Scientist: The target is the DUF1737 domain-containing protein from Pontibacter, and the binder is an antibody Fv. H: marks its heavy chain and L: its light chain, each numbered sequentially, and residues without a prefix are the target's.
Target sequence: MIQAIEYDVLQYTDLQVLVSAVKTYMRNGWVPKGEVEQHKNGFSQEMERHPVTAAERKKQQSRQKSWVPWPKI
Starting design: VH: QVQLVQSGAEVKKPGSSVKVSCKASGDLSRLSEYSWVRQAPGQGLEWMGGIYLLFNYTNYAPKFQDTVTITADKSTNTVYMEMRSLRSEDTAVYYCASSNYYGEVYGGFDPWGQGTLVTVSS VL: QSALTQPASVSGSPGQSITISCTGTSSDIGGNNDVSWYQQHPGKAPKLMIFDVSNRPSGVSNRFSGSKSGNTASLTISGLQVEDEADYYCSSEIKGTTRYVFGGGTKLTVL

Here is the predicted structure of the unmutated complex.
């Protein structure tokens, strides 16, 4: 099975919100592609994420499990 | 791996300004933020603001918005914090610190500079 | 700006476990996972002990663990040792703002 590079674009009117969103994406394995772009109505940042190996996926799942889980009833 | 080395201690009069430098041992990373945190004698840590090189973006705690300016000079791998209109209560150790956006360690401040004592005598 | 609430001091004996709490709001501790803990010995810069709620940097003893529930993060130190005597600070990002807040700090005494 061939896994492709994932692409996404984050776009927000507020740069502060964009910065916070990019940080969240990077914690999930995304990296910024190129520079931030300023537009008339806001800002955008291209993001990419490379396919993960089984070992990297398991490590990434462990970090998610270490996140404080909210109780479920 | 990256070390942050700060400028030396300063003694200032009330009403003056101070500019503290924080030199990185390697290139400033566009995937890092560089923050300033102060600690008054016997007190806790207080985040002042940070610079985000990827975005050419600087953010401040509201308390410091009007008196602090954070800048970076990529050619010298140095981050600066300038505080204006100094008061005696601004006497503190000023730390620079960095954090990565991702990697093995992210979101927390690591490394820290050694601290710079700024004394404002009234 | 919301401050994070920590107990002013905690104490324990060598070999015991202790827990330091850090209580904020849904805007900081409860709103994101960017929660970290720092150890500071007198005259030294803070040292990162825990990041992303519960992760340890390389070189930090597994005696240090972190968690959170609701608006409260916790640092637990097991097998307490004399060198653990220090000040401890929590920190969190304020959700969506790229601003950070620190707790008031906790002095840990090892008796």
């Amino acid at each position: 099975m061939i896994q492709a590079i994932e692409y996404d674009v984050l776009q927000y009117t507020d740069l502060q919100v964009l910065v916070s969103a990019v940080k969240t994406y990077m914690r999930n394995g995304w990296v910024p592609k190129g520079e931030v772009e300023q537009h008339k109505n806001g800002f955008s940042q291209e993001m990419e994420r490379h396919p993960v190996t089984a070992a990297e996926r398991k490590k990434q799942q462990s970090r998610q499990k270490s996140w404080v889980p909210w109780p479920k009833i | 791996q990256v070390q942050l080395v700060q400028s030396g201690a300063e003694v200032k009069k009330p009403g003056s300004s101070v500019k503290v430098s924080c030199k990185a041992s390697g290139d400033l990373s566009r995937l890092s933020e560089y923050s300033w945190v102060r600690q008054a004698p016997g007190q806790g840590l207080e985040w002042m603001g940070g610079i985000y090189l990827l975005f050419n973006y600087t953010n401040y705690a509201p308390k410091f918005q009007d008196t602090v300016t954070i800048t970076a000079d990529k050619s010298t791998n140095t981050v600066y914090m300038e505080m204006r209109s100094l008061r005696s209560e601004d006497t503190a150790v000023y730390y620079c610190a960095s954090s990565n956006y991702y990697g093995e360690v992210y979101g927390g401040f690591d490394p820290w500079g050694q601290g710079t004592l700024v004394t404002v005598s009234s | 700006q919301s401050a994070l609430t920590q107990p002013a001091s905690v104490s324990g004996s060598p070999g015991q476990s202790i827990t330091i709490s850090c209580t904020g709001t849904s805007s900081d501790i409860g709103g994101n996972n960017d929660v970290s803990w720092y150890q500071q010995h007198p005259g030294k810069a803070p040292k990162l002990m825990i990041f992303d709620v519960s992760n340890r940097p390389s070189g930090v003893s597994n005696r240090f663990s972190g968690s959170k529930s609701g608006n409260t993060a916790s640092l637990t130190i097991s097998g307490l040792q004399v060198e653990d005597e220090a000040d401890y600070y929590c920190s969190s990002e304020i959700k969506g703002t790229t601003r950070y807040v620190f707790g008031g700090g906790t002095k840990l005494t090892v008796l």
Every structure and outcome we discuss is computed, and none has been measured. How do H:Y101L and L:T98N, together, affect this binder compared with the best design so far, which is the start itself?

Colleague: The pair probably outperforms it, so both changes are carried forward. In CDR-H3, H:Leu101 still covers Lys23 and Met26, as H:Tyr101 did. In CDR-L3, L:Thr98 only packs against Val19 and Ser20. L:Asn98 keeps Val19 and adds hydrogen bonds to the Gln16 backbone, Ser20 and Lys23. The amide's extra polar reach may help on this mixed surface, but the two changes aren't separated.

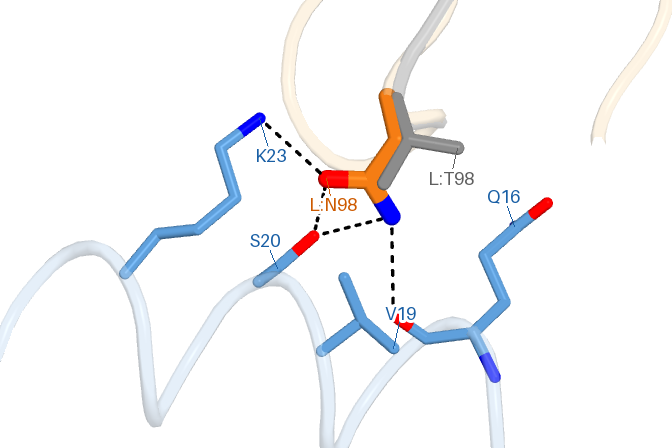
Close-up of L:T98N, old side chain gray, new one orange and target residues Gln16, Val19, Ser20 and Lys23 blue, with the old binder laid onto the new pose. Dashes in these pictures mark polar contacts in a single prediction; only those that persist from model to model count as bonds in the text.

Scientist: What is the predicted outcome for complex formation of H:Y52D, H:L101S, H:G103A and L:G96S?

Colleague: Complex formation is predicted to be strongly disfavoured, so the best design so far stays. H:Tyr52, in CDR-H2, packs on Val19 and Lys23 and hydrogen-bonds to Lys23, while H:Leu101 covers Lys23 and Met26. H:Gly103 and L:Gly96 make only marginal contacts. The new complex isn't modelled reliably enough to read its contacts. Two sizeable nonpolar surfaces shrink or turn polar here, which may be the trouble.

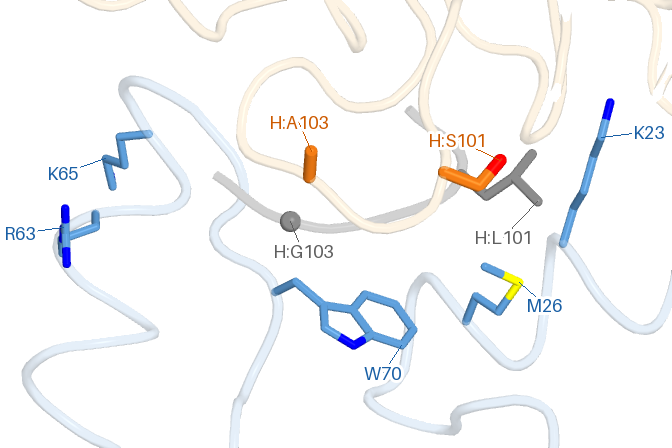
Close-up of H:L101S and H:G103A, with target residues Lys23, Met26, Arg63, Lys65 and Trp70.

Scientist: Consider H:Y52F, H:Y57S, H:V105T and H:Y106S. Do they raise, lower or preserve predicted binding?

Colleague: They raise it, and all four are carried forward. H:Phe52 loses the tyrosine's hydrogen bond to Lys23 but packs on Val22 as well as Val19 and Lys23. H:Ser57, also in CDR-H2, trades packing on Leu15, Gln16 and Val19 for a hydrogen bond to Gln16. In CDR-H3, H:Ser106 still packs on Arg27 and hydrogen-bonds to Arg63, while position 105 has no steady contact before or after. The binder also shifts its pose: H:Phe55 gains Leu15 and Leu18, and H:Glu33 gains a salt bridge with Lys23 as L:Glu93 gives one up. Smaller side chains may permit that closer fit, though no single change can be credited.

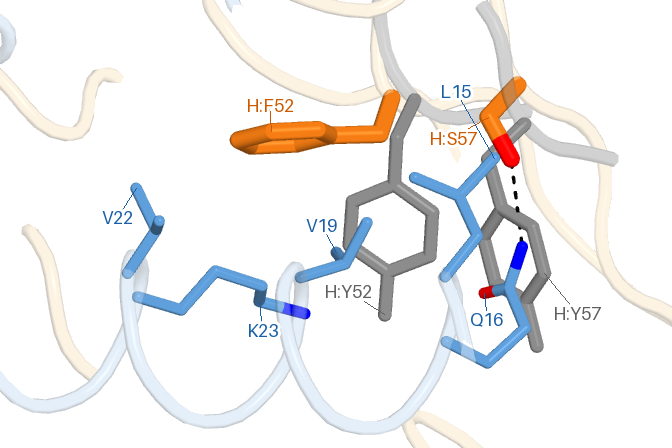
Close-up of H:Y52F and H:Y57S, with target residues Leu15, Gln16, Val19, Val22 and Lys23.

Scientist: Can you tell me whether H:E33Y with H:S57M improves or worsens predicted binding?

Colleague: It worsens it by a large margin, and the best design so far is kept. H:Glu33, in CDR-H1, holds Lys23 through a salt bridge, and H:Tyr33 has no steady target contact. H:Met57 packs on Gln16 and Val19 but gives up the serine's hydrogen bond to Gln16. H:Phe55 also loses Leu15 and Leu18. Losing the negative charge opposite a lysine is a likely contributor.

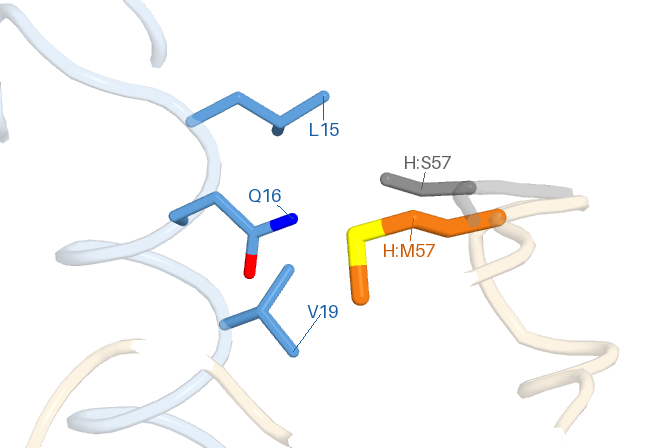
Close-up of H:S57M, with target residues Leu15, Gln16 and Val19.

Scientist: Next, H:L54I and L:N98R. Does this design help or hurt?

Colleague: It hurts, and the predicted drop is large, so neither change is kept. H:Leu54, in CDR-H2, packs on Met26. L:Asn98 hydrogen-bonds to Gln16 and Lys23 and packs on Val19. With no dependable model of the new complex, the replacement contacts are unknown. One plausible problem is that arginine brings a positive charge to a spot beside Lys23.

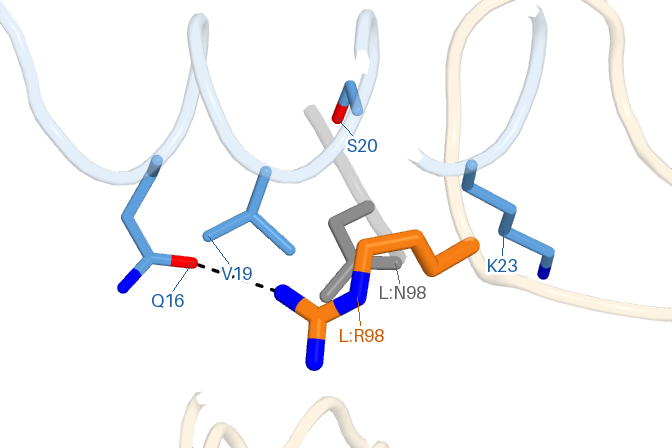
Close-up of L:N98R, with target residues Gln16, Val19, Ser20 and Lys23.

Scientist: What's the binding verdict on H:Y102E with L:N98I?

Colleague: Unfavorable: much weaker binding is predicted, and the best design so far stands. L:Ile98 keeps the packing on Val19 but cannot make the asparagine's side-chain hydrogen bonds to Gln16 and Lys23. In CDR-H3, H:Glu102 still touches Val31 but loses Met26. Both changes probably mismatch polarity, one leaving polar partners unmet and the other setting a charge among nonpolar side chains.

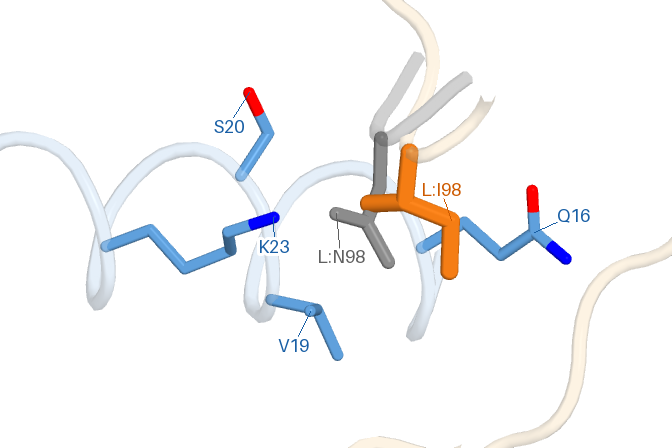
Close-up of L:N98I, with target residues Gln16, Val19, Ser20 and Lys23.

Scientist: How do H:F55Y, H:S57A, H:N59R and H:Y102F affect the binder compared with the best design so far?

Colleague: The design probably underperforms it by a wide margin, so nothing changes. H:Phe55 sits among Leu15, Leu18, Val19, Val22, Val36 and Gln45. H:Tyr55 hydrogen-bonds to Gln45 but loses both leucines. H:Ala57 drops the hydrogen bond to Gln16, as does H:Arg59, which still packs there. H:Phe102 keeps Val31 but not Met26. The added hydroxyl may suit this greasy pocket poorly, though four changes share the result.

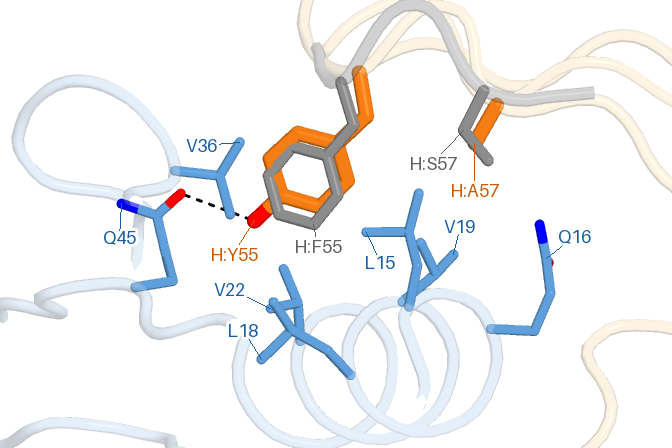
Close-up of H:F55Y and H:S57A, with target residues Leu15, Gln16, Leu18, Val19, Val22, Val36 and Gln45.

Scientist: What is the predicted outcome of H:E33D plus L:K95F on complex formation?

Colleague: Complex formation is predicted to be favoured, and both changes are carried forward. H:Asp33 keeps the acid's packing and salt bridge with Lys23. In CDR-L3, L:Lys95 has no steady target contact, whereas L:Phe95 packs on Trp70. That new aromatic contact is the clearest gain and may explain the improvement, though the pair is not tested apart.

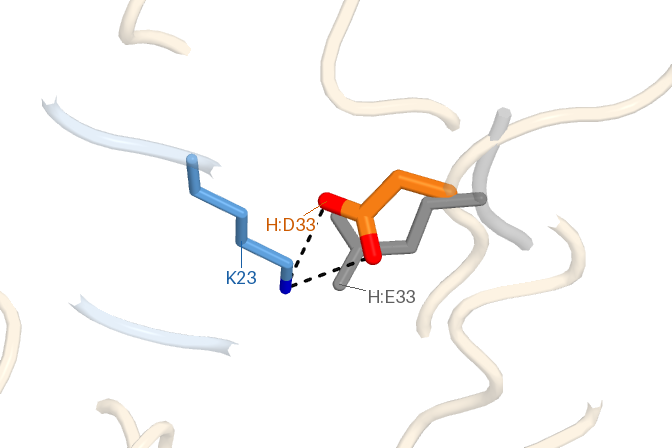
Close-up of H:E33D, with target residue Lys23.

Scientist: Consider H:D33L, H:S57Y, H:S99A and L:G96F. Is predicted binding raised, lowered or preserved?

Colleague: It is lowered, so the best design so far remains. H:Leu33 loses both the packing and the salt bridge with Lys23. H:Tyr57 packs on Leu15 and Val19 but gives up the hydrogen bond to Gln16, and H:Phe55 loses Leu15 and Leu18. H:Ser99 barely meets Arg27, and alanine there has no steady contact. L:Phe96 gains a backbone hydrogen bond to Gln16. A neutral side chain facing Lys23 is again a likely weakness.

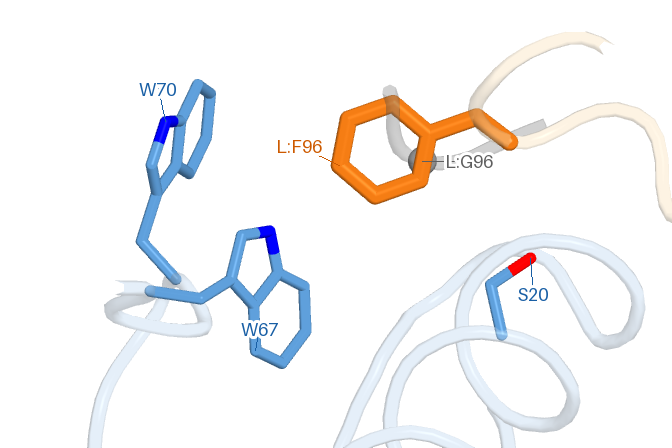
Close-up of L:G96F, with target residues Ser20, Trp67 and Trp70.

Scientist: Can you tell me whether H:S57G, H:T58Y, H:S106G and L:N55L together improve or worsen predicted binding?

Colleague: They worsen it greatly, and none is kept. H:Gly57 has no side chain to hydrogen-bond to Gln16, and H:Gly106 likewise loses the serine's bond to Arg63. H:Tyr58 keeps the backbone hydrogen bond to Gln16 that H:Thr58 makes. In CDR-L2, L:Leu55 packs on Arg63, where L:Asn55 has only slight contact. The lost polar side chains may matter, but the size of the drop isn't explained by these contacts.

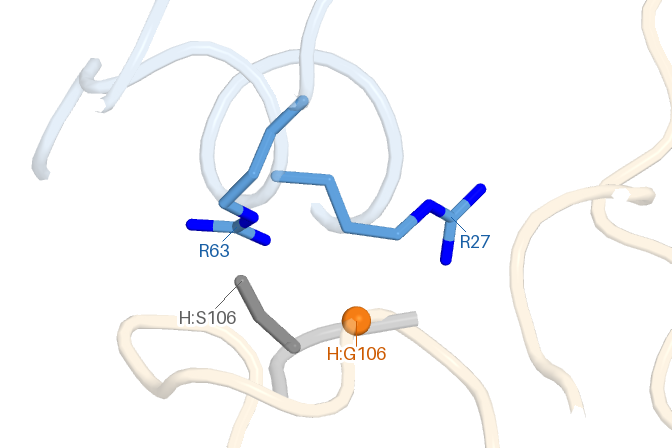
Close-up of H:S106G, with target residues Arg27 and Arg63.

Scientist: And H:S106D with L:F95W, does that help or hurt?

Colleague: It hurts, by prediction, and the best design so far is unchanged. On paper the contacts look sound: H:Asp106 replaces a hydrogen bond with a salt bridge to Arg63 and packs on Arg27, while L:Trp95 stays on Trp70 as L:Phe95 does. Elsewhere, H:Glu104 loses its salt bridge with Lys59, and H:Leu54 moves from Met26 to Pro32. The contacts don't settle why the design is worse.

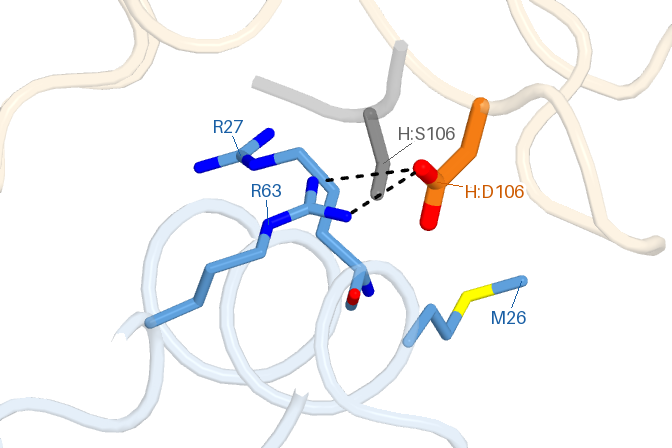
Close-up of H:S106D, with target residues Met26, Arg27 and Arg63.

Scientist: What's the binding verdict on H:G103N, H:S106G, L:G96T and L:T97A?

Colleague: Indifferent: no real change is predicted, so the best design so far stays. H:Gly106 loses the side-chain bond to Arg63 but makes a backbone hydrogen bond to Arg27. L:Thr96 packs on Trp70, which L:Gly96 only grazes. H:Asn103 has no steady contact, and L:Ala97 grazes Gln16 much as L:Thr97 does. Small gains and losses may cancel, and glycine at H:106 is tolerated in this mix.

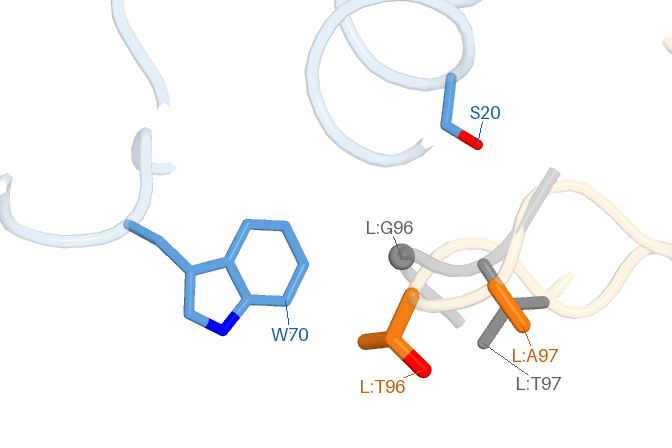
Close-up of L:G96T and L:T97A, with target residues Ser20 and Trp70.

Scientist: How do H:E104D and L:D34Y affect the binder compared with the best design so far?

Colleague: The design probably matches it, so neither change is carried forward. H:Glu104 has a salt bridge with Lys59, while the shorter H:Asp104 only grazes Lys59 and Arg63. In CDR-L1, L:Asp34 has a salt bridge with Arg27, and L:Tyr34 packs on that arginine instead. Since both salt bridges go without a predicted penalty, they may contribute little.

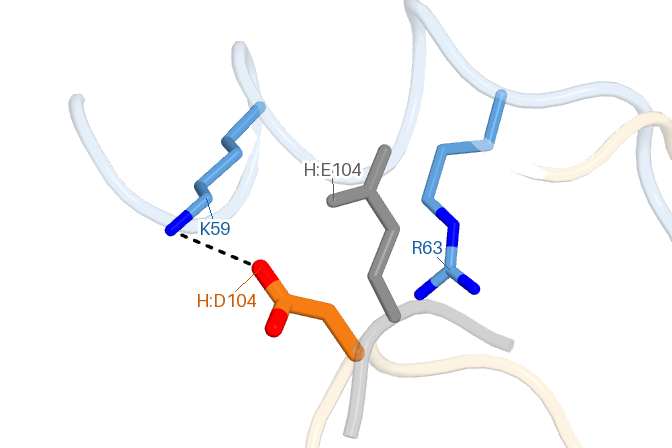
Close-up of H:E104D, with target residues Lys59 and Arg63 and the old binder laid onto the new pose.

Scientist: What is the predicted effect on complex formation of H:F55T, H:S57A, H:S106G and L:Y100T?

Colleague: Complex formation is predicted to be strongly disfavoured, and the best design so far holds. H:Thr55 keeps only Val36 of the six residues H:Phe55 packs on. H:Ala57 packs on Leu15 but loses the hydrogen bond to Gln16, and L:Thr100, in CDR-L3, loses the tyrosine's bond to Arg27. H:Gly106 only grazes Arg63. A small, partly polar side chain probably cannot fill the pocket that phenylalanine occupies.

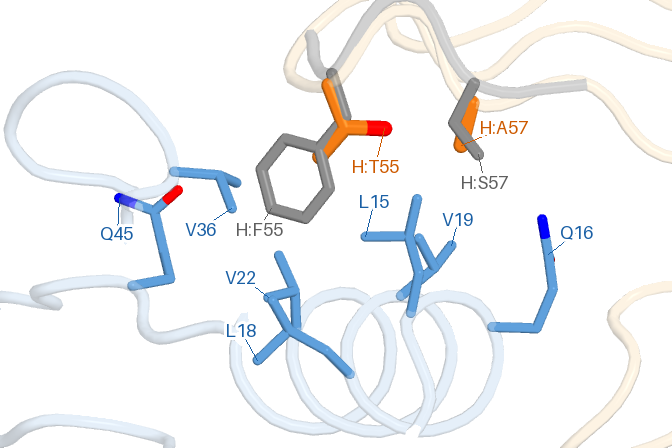
Close-up of H:F55T and H:S57A, with target residues Leu15, Gln16, Leu18, Val19, Val22, Val36 and Gln45.

Scientist: Consider H:F52I, H:N59H, H:S106R and L:N32F. Do they raise, lower or preserve predicted binding?

Colleague: They lower it severely, so all four are dropped. H:Ile52 only grazes Val19, where H:Phe52 packs on Val19, Val22 and Lys23. H:Arg106 sits close to Arg27 and Arg63, and that like charge is a probable source of strain. H:His59 has less contact with Gln16 than asparagine, and L:Phe32, in CDR-L1, finds only glancing contacts. The pose also shifts, and H:Asp33 loses Lys23.

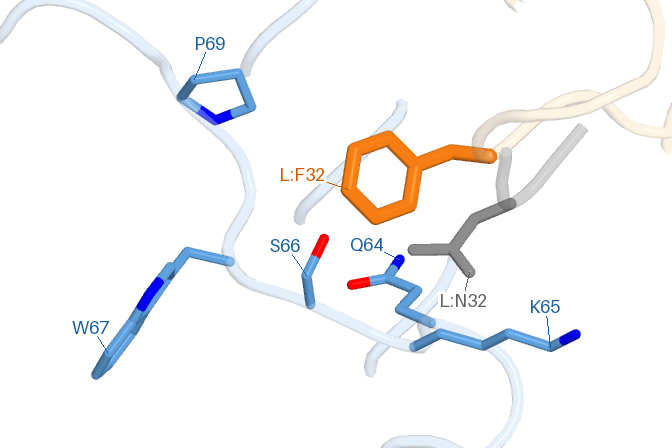
Close-up of L:N32F, with target residues Gln64, Lys65, Ser66, Trp67 and Pro69 and the old binder laid onto the new pose.

Scientist: Can you tell me whether H:S57D and L:G96I improve or worsen predicted binding?

Colleague: Neither; the design looks neutral, and the best design so far is kept. H:Asp57 retains the hydrogen bond to Gln16 and adds packing on Val19. L:Ile96 packs on Trp70. Against that, H:Phe55 loses Leu15 and Leu18. Keeping a small polar side chain opposite Gln16 may be what preserves the balance.

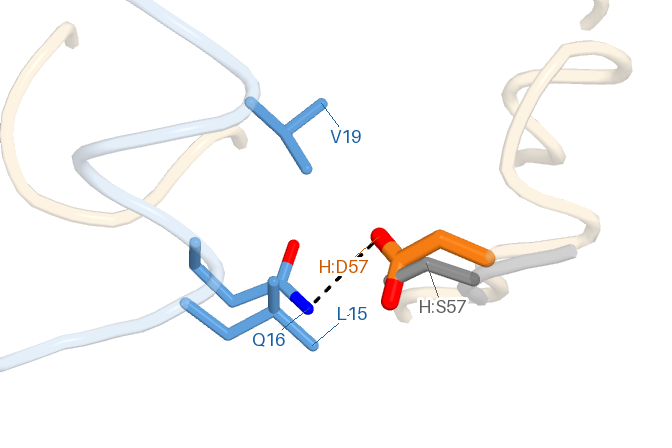
Close-up of H:S57D, with target residues Leu15, Gln16 and Val19.

Scientist: Do H:D33Q, H:F55Y, H:T58L and H:Y102F help or hurt?

Colleague: They hurt, with a large predicted loss, so the best design so far stands. H:Asp33 bridges to Lys23, H:Phe55 fills the pocket, H:Thr58 makes its backbone bond to Gln16, and H:Tyr102 packs on Met26. The new complex has no trustworthy model, so what replaces those contacts is unknown. Glutamine's lack of charge opposite Lys23 is one plausible cause.

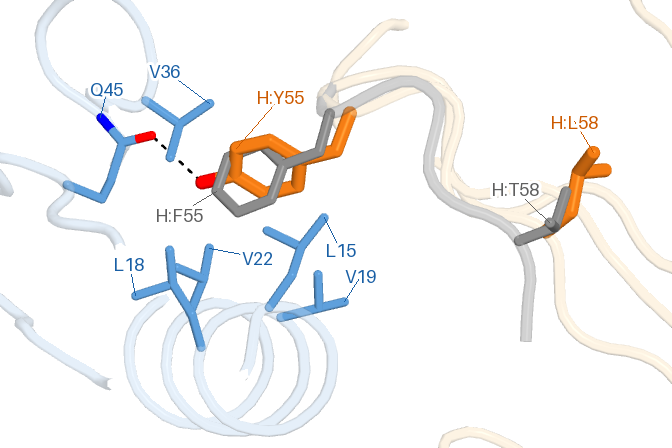
Close-up of H:F55Y and H:T58L, with target residues Leu15, Leu18, Val19, Val22, Val36 and Gln45.

Scientist: So which design finishes as the overall best?

Colleague: The one that gains H:E33D and L:K95F, on top of H:Y101L, L:T98N, H:Y52F, H:Y57S, H:V105T and H:Y106S. It is predicted to bind far better than the start, with moderate confidence in its modelled interface.
Final design: VH: QVQLVQSGAEVKKPGSSVKVSCKASGDLSRLSDYSWVRQAPGQGLEWMGGIFLLFNSTNYAPKFQDTVTITADKSTNTVYMEMRSLRSEDTAVYYCASSNLYGETSGGFDPWGQGTLVTVSS VL: QSALTQPASVSGSPGQSITISCTGTSSDIGGNNDVSWYQQHPGKAPKLMIFDVSNRPSGVSNRFSGSKSGNTASLTISGLQVEDEADYYCSSEIFGTNRYVFGGGTKLTVL

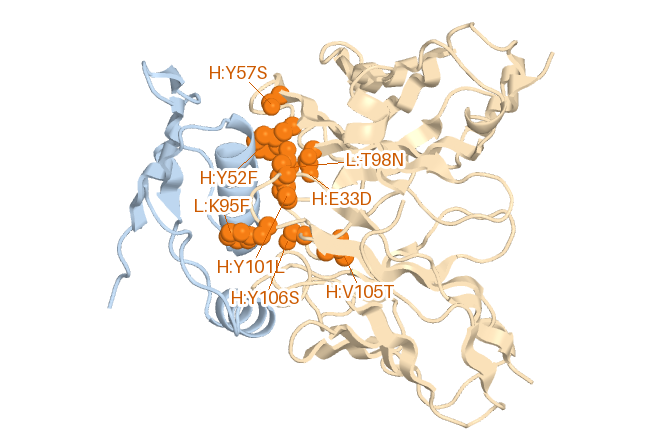
The whole final complex, target pale blue and binder pale orange, with side chains that differ from the start as orange spheres.

Scientist: What does this target want from a binder?

Colleague: The predictions favor an acid at H:33, facing Lys23: glutamate and aspartate both serve, while every design with a neutral residue there does worse. They favor phenylalanine at H:55, in the pocket from Leu15 to Val36, since tyrosine and threonine appear only in much weaker designs. An aromatic at H:52 suits Val19, Val22 and Lys23 better than aspartate or isoleucine seems to.

At H:57, a small polar side chain that reaches Gln16 looks best. Serine and aspartate hold up, while glycine, alanine and methionine come with losses. At L:98, asparagine can bond to Gln16 and Lys23 while touching Val19, so arginine and isoleucine look like poor swaps. An aromatic at L:95 can meet Trp70, with phenylalanine the safer choice.

At H:106, serine is the safe option beside Arg27 and Arg63. Arginine is best avoided, aspartate has no predicted advantage, and glycine gives mixed results. H:104 and L:34 seem more forgiving. Most of these changes come in groups, so each lesson is a lead to test singly, not a settled rule.